The target is a bacterial DUF4288 domain-containing protein.

Target sequence: MDSFSVRSIFLWGQRDDQRLEYLYEERITLWRAETIDAAIEMAEIDARSYIEGSGEYLGFSQAFALFEPVASSGAEVFSLLRESDLPPRDYLNSFFDTGHEREQISPKE

Starting binder sequence: DSRLIVRINLKALKELLAENLGEDATEEEITRQIIDFVVRIVGEALRKELPGPEYEEEIERILNYVIDQIRAAIGKDSVEIVIDIDD

Modelled complex:
Amino acid sequence: MDSFSVRSIFLWGQRDDQRLEYLYEERITLWRAETIDAAIEMAEIDARSYIEGSGEYLGFSQAFALFEPVASSGAEVFSLLRESDLPPRDYLNSFFDTGHEREQISPKE
Amino acid sequence: DSRLIVRINLKALKELLAENLGEDATEEEITRQIIDFVVRIVGEALRKELPGPEYEEEIERILNYVIDQIRAAIGKDSVEIVIDIDD
């Protein structure tokens, strides 16, 4: 078992005091898994459950291997919400290209 | 004008850090590590929102505000921090 952090990106439904067209969330969760691919899979299942009824998981997750073990799996440690006029593809391309993580973008049909 | 809303799971971070730092870790040592973690991530987000060296003084003021909020809330399980960026 290794430990991973996974950053997942969401589009929320509009809120009453929202000023720009889109409300995005960056959410960081921690996982114990055998592989980075397994961590992403678990995080994506959590992401769909987390946002159900309130918005959309954009199919974008970035996993980072941790050198330190985590005590619990599936815990959110950090969330950041940001409004933007950028549609999802442009938003993801503008803000989430670091070169040190494994990315997974699920096709939307 | 932009708004960032940051939620921090202090309980999960304390548990992670207590395991990694060992039983001798002080509360202040754990608090500093939480601050370092959050400041790194929020700092990255702020520099994407406010690119360029002319914004570094404003970013520093915002990060100091975030630090103050974390320290005020450290005894709780979580904290939510609202950051208004005046552009």

All structures and contacts described here, and every gain, loss or lack of change in binding, are computed rather than measured.

## Step 1: Ala45 to Pro

Binder Ala45, in helix 2, hydrogen bonds through its backbone to target Arg82. The predicted binding outlook for Ala45 to Pro is negative relative to the starting design, which is the first baseline. The variant has no reliable bound pose, so its contacts cannot be read. Proline lacks a backbone amide hydrogen and may distort the helix where it meets the target. The baseline is unchanged.

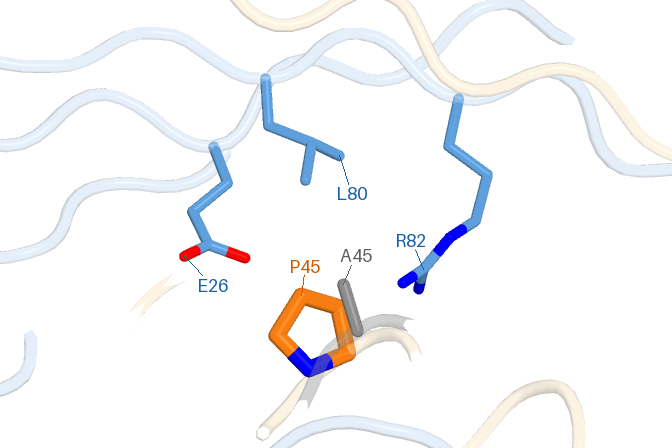
Binder Ala45 to Pro near target Glu26, Leu80 and Arg82, with the old side chain in gray, the new one in orange and target residues in blue. These views use one predicted model apiece and draw its polar contacts as dashes; some don't hold up in repeat predictions, and the text doesn't count them.

## Step 2: Asn9 to Ile

Binder Asn9, in strand 1, rests against target Glu76 and Val77, hydrogen bonding to the backbone of the first and pairing backbone to backbone with the second. With Asn9 to Ile, the binder is predicted to bind much less strongly. It can no longer be placed on the target with confidence. Isoleucine has no polar side-chain group, so a lost hydrogen bond is a plausible cause. The mutation is dropped.

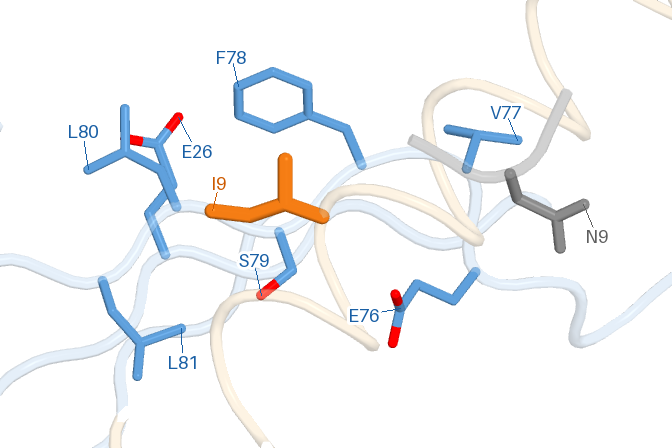
Binder Asn9 to Ile, superimposed on the earlier design's pose, with target Glu76, Val77 and Phe78.

## Step 3: Asp1 to Ser and Asn20 to Glu

Binder Asp1, in the terminal loop, forms a salt bridge with target Arg19, while binder Asn20, in helix 1, lies against target Glu68. The binder bearing Asp1 to Ser and Asn20 to Glu is expected to bind about as avidly as the baseline. Ser1 hydrogen bonds to target Arg19, and Glu20 still meets target Glu68. Both positions keep their partners, which may explain the tolerance. Neither mutation is retained.

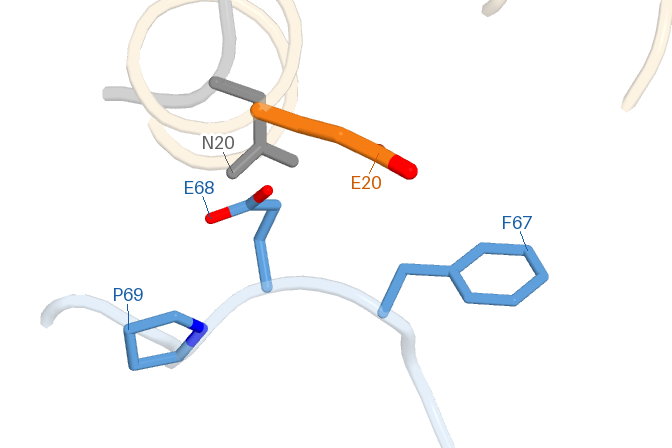
Binder Asn20 to Glu beside target Phe67, Glu68 and Pro69.

## Step 4: Ile8 to Arg

Binder Ile8, in strand 1, only grazes target Val77. The complex formed with Ile8 to Arg is predicted to be much looser than with the baseline. No dependable pose emerges, and so marginal a contact does not explain the loss. A long, charged side chain may disturb the binder's own packing around this strand. Ile8 stays.

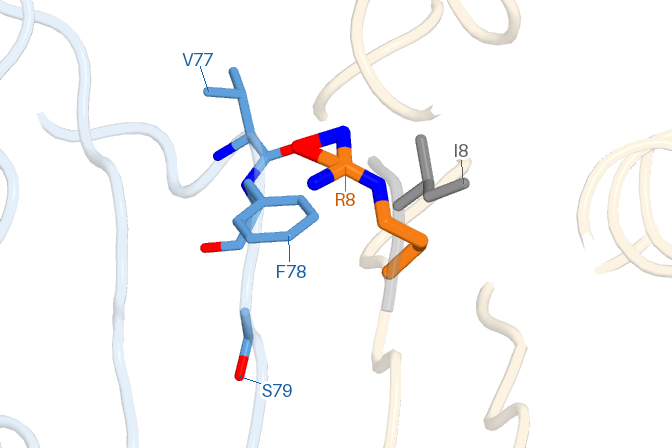
Binder Ile8 to Arg with target Val77, Phe78 and Ser79.

## Step 5: Gln33 to Arg and Ile41 to Glu

Consider Gln33 to Arg and Ile41 to Glu, both in binder helix 2. Gln33 has no stable target contact, whereas Ile41 sits against target Ile28 and Phe78. Relative to the baseline, the computed affinity is greatly raised, and this variant becomes the new baseline.

Glu41 keeps both hydrophobic contacts and adds a salt bridge to target Arg7, despite lying near the negative target Glu26. Arg33 finds no steady partner. Elsewhere, binder Ile5 gains packing with target Leu81, the binder's own Arg7 forms a salt bridge with target Glu76, and binder Glu19 stops packing against target Ala71. Glutamate seems to suit this site because its methylene groups can pack while its tip pairs with a positive charge, although neither mutation is tested alone.

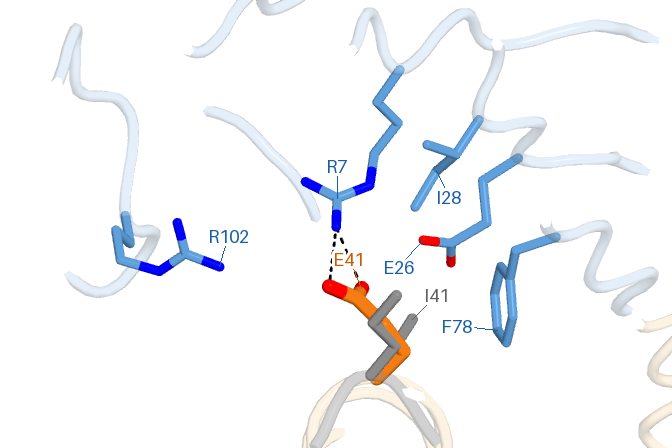
Binder Ile41 to Glu among target Arg7, Glu26, Ile28 and Phe78.

## Step 6: Asn20 to Leu

In the baseline, binder Asn20 contacts target Glu68. Put simply, Asn20 to Leu is predicted to make the binder stick far less tightly. Leu20 keeps that contact and binder Arg7 gains a hydrogen bond to target Ser79, so the contacts do not account for the decline. Since glutamate is tolerated in step 3, this position beside a charged target loop may need a polar side chain. The mutation is set aside.

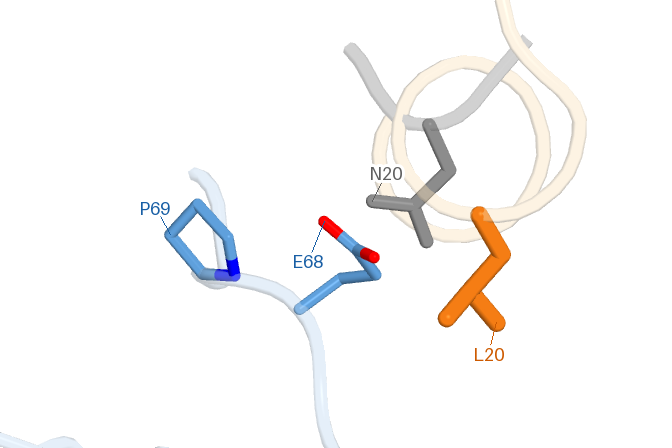
Binder Asn20 to Leu next to target Glu68 and Pro69.

## Step 7: Arg3 to Pro and Ile8 to Arg

In binder strand 1, Arg3 lies near the similarly charged target Arg19, and Ile8 brushes target Val77. For Arg3 to Pro with Ile8 to Arg, the computed binding outlook is strongly negative. The bound arrangement is too uncertain to interpret. Ile8 to Arg is damaging alone in step 4 and could be sufficient here, leaving the effect of proline unresolved. Neither is kept.

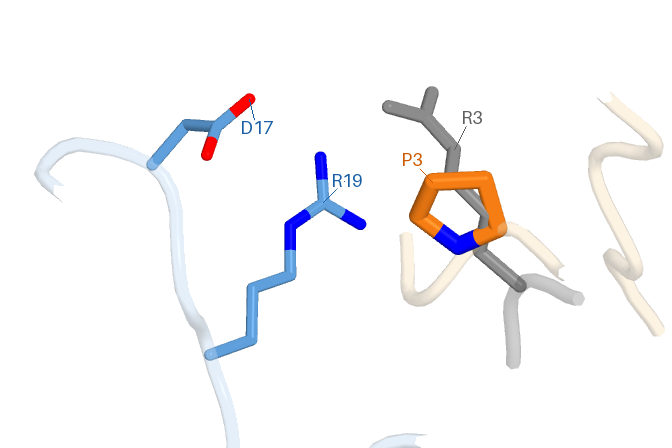
Binder Arg3 to Pro with target Asp17 and Arg19.

## Step 8: Asn9 to Ile and Leu16 to Met

Binder Asn9 hydrogen bonds to target Glu76 and Val77, and binder Leu16, in helix 1, leans on target Val70. If the binder carries Asn9 to Ile and Leu16 to Met, it is expected to bind far less strongly. As in step 2, no trustworthy pose results. The loss of Asn9 is the likely cause, and little can be concluded about methionine. The baseline stands.

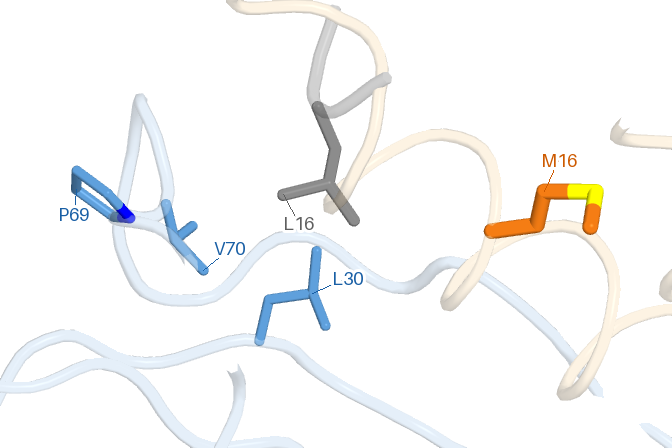
Binder Leu16 to Met, overlaid on the earlier design's pose, with target Leu30, Pro69 and Val70.

## Step 9: Glu49 to Arg

Binder Glu49, in helix 2, forms a salt bridge with target Arg82. The binder with Glu49 to Arg is predicted to bind much less avidly than the baseline. Arg49 puts a positive charge beside that arginine, and binder Lys48 loses its packing against target Phe95. Binder Arg7 gains a hydrogen bond to target Ser79 and binder Glu41 is no longer near target Glu26, but exchanging attraction for repulsion probably outweighs both. Glu49 is retained.

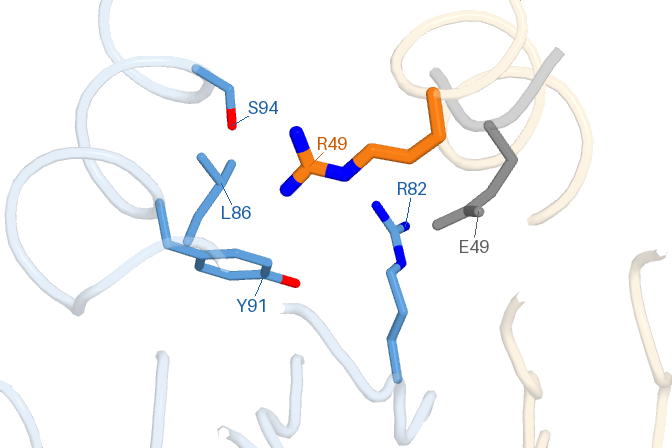
Binder Glu49 to Arg near target Arg82, Leu86, Tyr91 and Ser94.

## Step 10: Leu17 to Tyr

Binder Leu17, in helix 1, makes no consistent contact with the target. The modelled complex with Leu17 to Tyr is much tighter than with the baseline. Tyr17 reaches target Glu68, binder Leu16 gains contact with target Leu30, and binder Glu44 adds a second salt bridge to target Arg7. Binder Glu41 also ceases to lie close to target Glu26. The longer aromatic side chain, with its polar tip, may fill a gap beside the target loop and help seat both helices. The mutation joins the baseline.

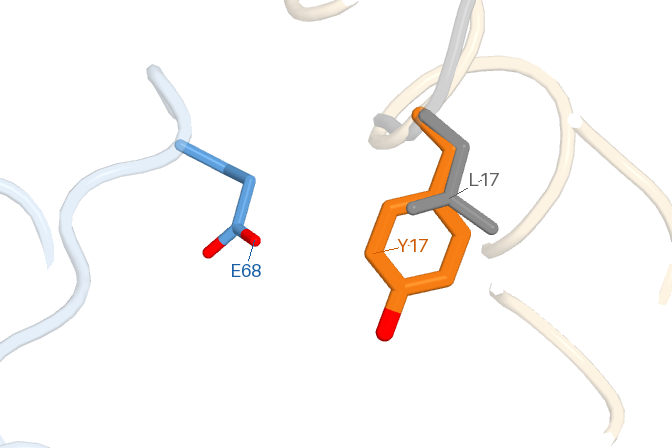
Binder Leu17 to Tyr beside target Glu68.

## Step 11: Val42 to Leu and Lys48 to Met

Consider Val42 to Leu and Lys48 to Met in binder helix 2. Val42 rests on target Phe78, while Lys48 lies along target Phe95 and hydrogen bonds to its backbone. The predicted affinity is about level with the baseline.

Leu42 only skims target Phe78 and Leu80, and Met48 contacts target Ser94 and Phe95 without the hydrogen bond. Binder Val6 loses target Leu80, and binder Arg7 comes near the positive target Arg27. Methionine's packing may offset these costs, but the two effects cannot be separated. Neither mutation is carried forward.

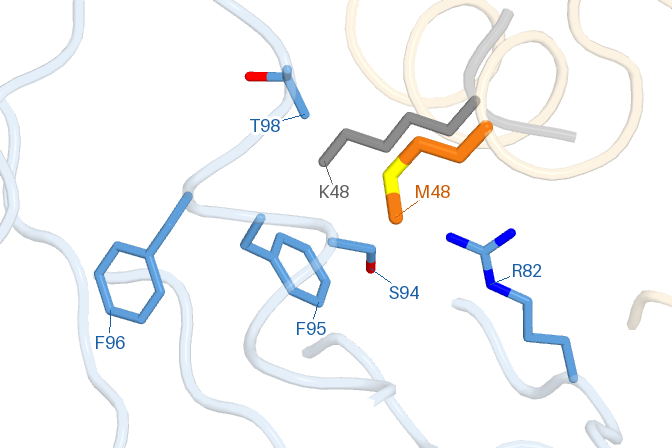
Binder Lys48 to Met with target Arg82, Ser94, Phe95 and Phe96.

## Step 12: Tyr17 to Asn and Val42 to Trp

Binder Tyr17 contacts target Glu68, and binder Val42 contacts target Phe78. In short, Tyr17 to Asn with Val42 to Trp is expected to make the binder hold on far less tightly. The variant has no well-defined position on the target. Removing the tyrosine probably forfeits the gain of step 10, and tryptophan may be too bulky for the valine site. Either could contribute, and both are discarded.

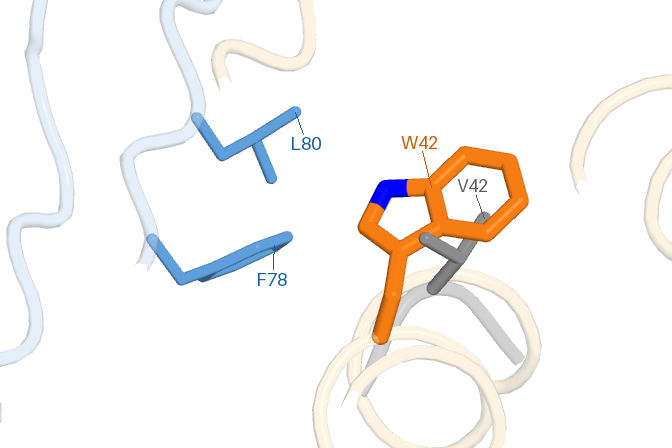
Binder Val42 to Trp near target Phe78 and Leu80.

## Step 13: Glu41 to Gly and Val42 to Glu

Binder Glu41 pairs with target Arg7 and covers target Ile28 and Phe78, sharing the latter with binder Val42. The predicted outlook for Glu41 to Gly with Val42 to Glu is strongly negative.

Gly41 makes no lasting contact, and Glu42 is only at the fringe of target Phe78 and Leu80. Binder Leu4 and Leu16 lose target Leu80 and Leu30, respectively, and binder Ala45 loses its hydrogen bond to target Arg82. Removing a salt bridge, loosening the helix with glycine and placing a charge by a hydrophobic patch could each play a part. The baseline is unchanged.

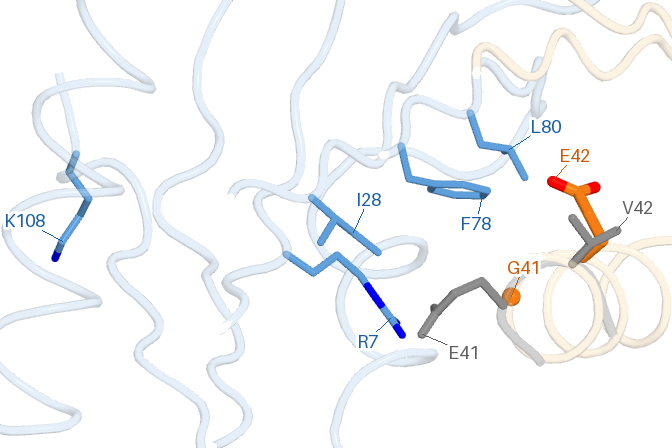
Binder Glu41 to Gly and Val42 to Glu with target Arg7, Ile28, Phe78 and Leu80.

## Step 14: Ala12 to Leu and Tyr17 to Met

In binder helix 1, Ala12 lightly contacts target Ala75, Glu76 and Val77, and Tyr17 lies against target Glu68. With Ala12 to Leu and Tyr17 to Met, the binder is predicted to bind much less strongly.

Leu12 presses against target Leu30, Ala75 and Val77, but Met17 has no steady partner. Binder Ile5, Asn9 and Leu16 lose their packing with target Leu81, Glu76 and Leu30, respectively, and binder Glu41 is again near target Glu26. The larger leucine may displace its neighbors, although the missing tyrosine could also explain the result. Neither mutation is adopted.

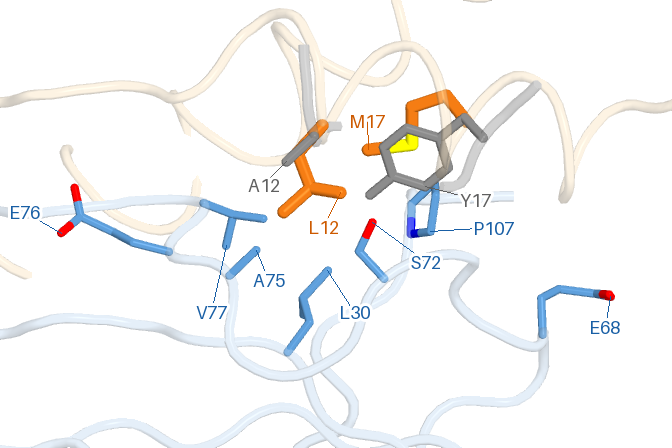
Binder Ala12 to Leu and Tyr17 to Met with target Leu30, Glu68, Ala75 and Val77.

## Step 15: Asn20 to Lys

Binder Asn20 now touches both target Glu68 and Pro69. The binder with Asn20 to Lys is expected to bind less avidly than the baseline. Lys20 contacts target Glu68 without forming a salt bridge, while binder Leu16 and Tyr17 both lose that residue. Binder Arg7 gains a hydrogen bond to target Ser79. Despite its complementary charge, the long lysine may crowd out useful packing. Asn20 stays.

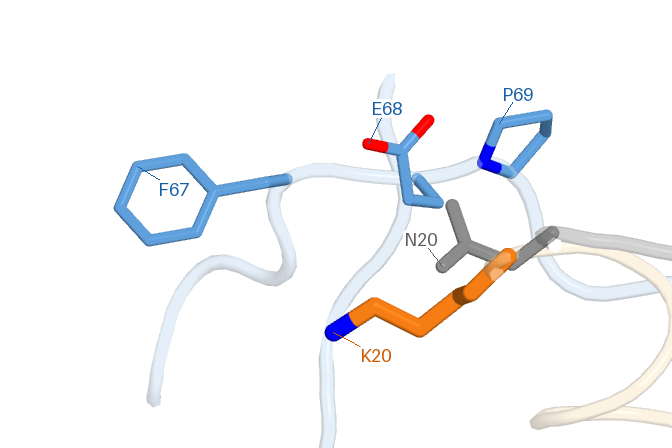
Binder Asn20 to Lys beside target Phe67, Glu68 and Pro69.

## Step 16: Ile8 to Val

Binder Ile8 makes only glancing contact with target Val77. The complex bearing Ile8 to Val is predicted to be about as tight as with the baseline. Val8 brushes target Val77 and Phe78. Unlike arginine, valine preserves a hydrophobic, beta-branched side chain, which probably keeps the strand in shape. The baseline retains Ile8.

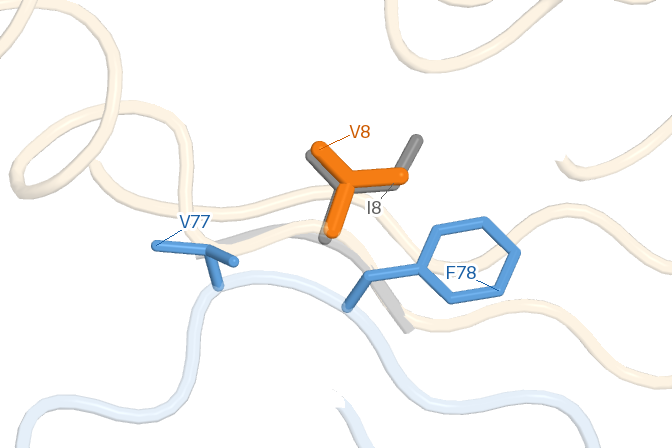
Binder Ile8 to Val with target Val77 and Phe78.

## Step 17: Asp1 to Ala

Consider Asp1 to Ala at the binder's amino terminus, which has no persistent target contact in this baseline. The computed affinity is neither appreciably raised nor lowered. Ala1 just reaches target Arg19. Together with step 3, this suggests that the terminal side chain contributes little. The mutation is not kept.

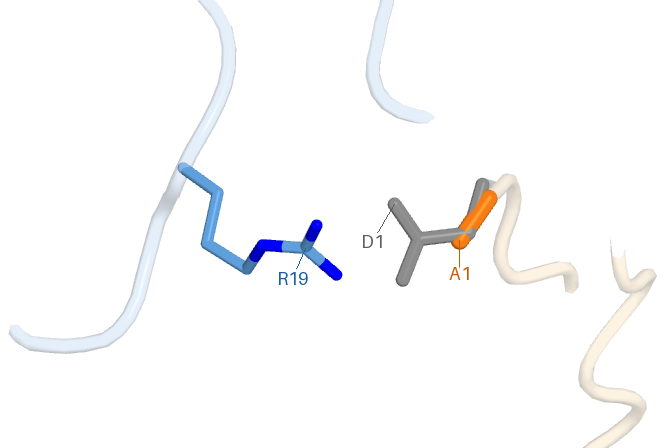
Binder Asp1 to Ala near target Arg19.

## Final design and target preferences

The best design is the variant from step 10, carrying Leu17 to Tyr, Gln33 to Arg and Ile41 to Glu. It is predicted to bind far better than the starting design, and its interface is modelled with confidence.

Final binder sequence: DSRLIVRINLKALKELYAENLGEDATEEEITRRIIDFVVREVGEALRKELPGPEYEEEIERILNYVIDQIRAAIGKDSVEIVIDIDD

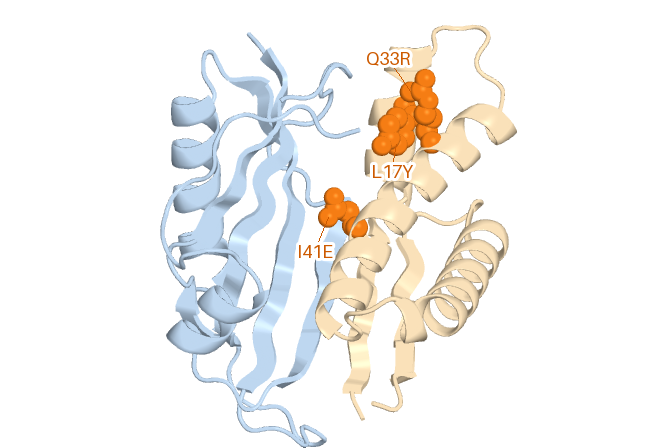
The whole final complex, with the target in pale blue, the binder in pale orange and side chains that differ from the start as orange spheres.

The predictions favor a binder strand that pairs with the target's strand, with binder Ile5, Arg7 and Asn9 making backbone hydrogen bonds to target Leu81, Ser79 and Val77. Asparagine suits position 9, and binder Arg7 supplies a positive charge for target Glu25 and Glu76. Hydrophobic binder residues Leu4, Val6, Leu13, Phe37 and Val42 cover target Val77, Phe78 and Leu80.

Along binder helix 2, the favored pattern is glutamate at 41 and 44 facing target Arg7, glutamate at 49 facing target Arg82, and a long side chain at 48 against target Phe95. Target Glu68 is best met by binder Leu16, a tyrosine at 17 and a compact polar residue at 20. In the final model it also forms a salt bridge with binder Arg33.

The predictions disfavor proline at binder position 45, arginine at 8 or 49, isoleucine at 9, and leucine or lysine at 20. Paired mutations also suggest, less certainly, avoiding glycine at 41, a very bulky or charged residue at 42, and added bulk at 12.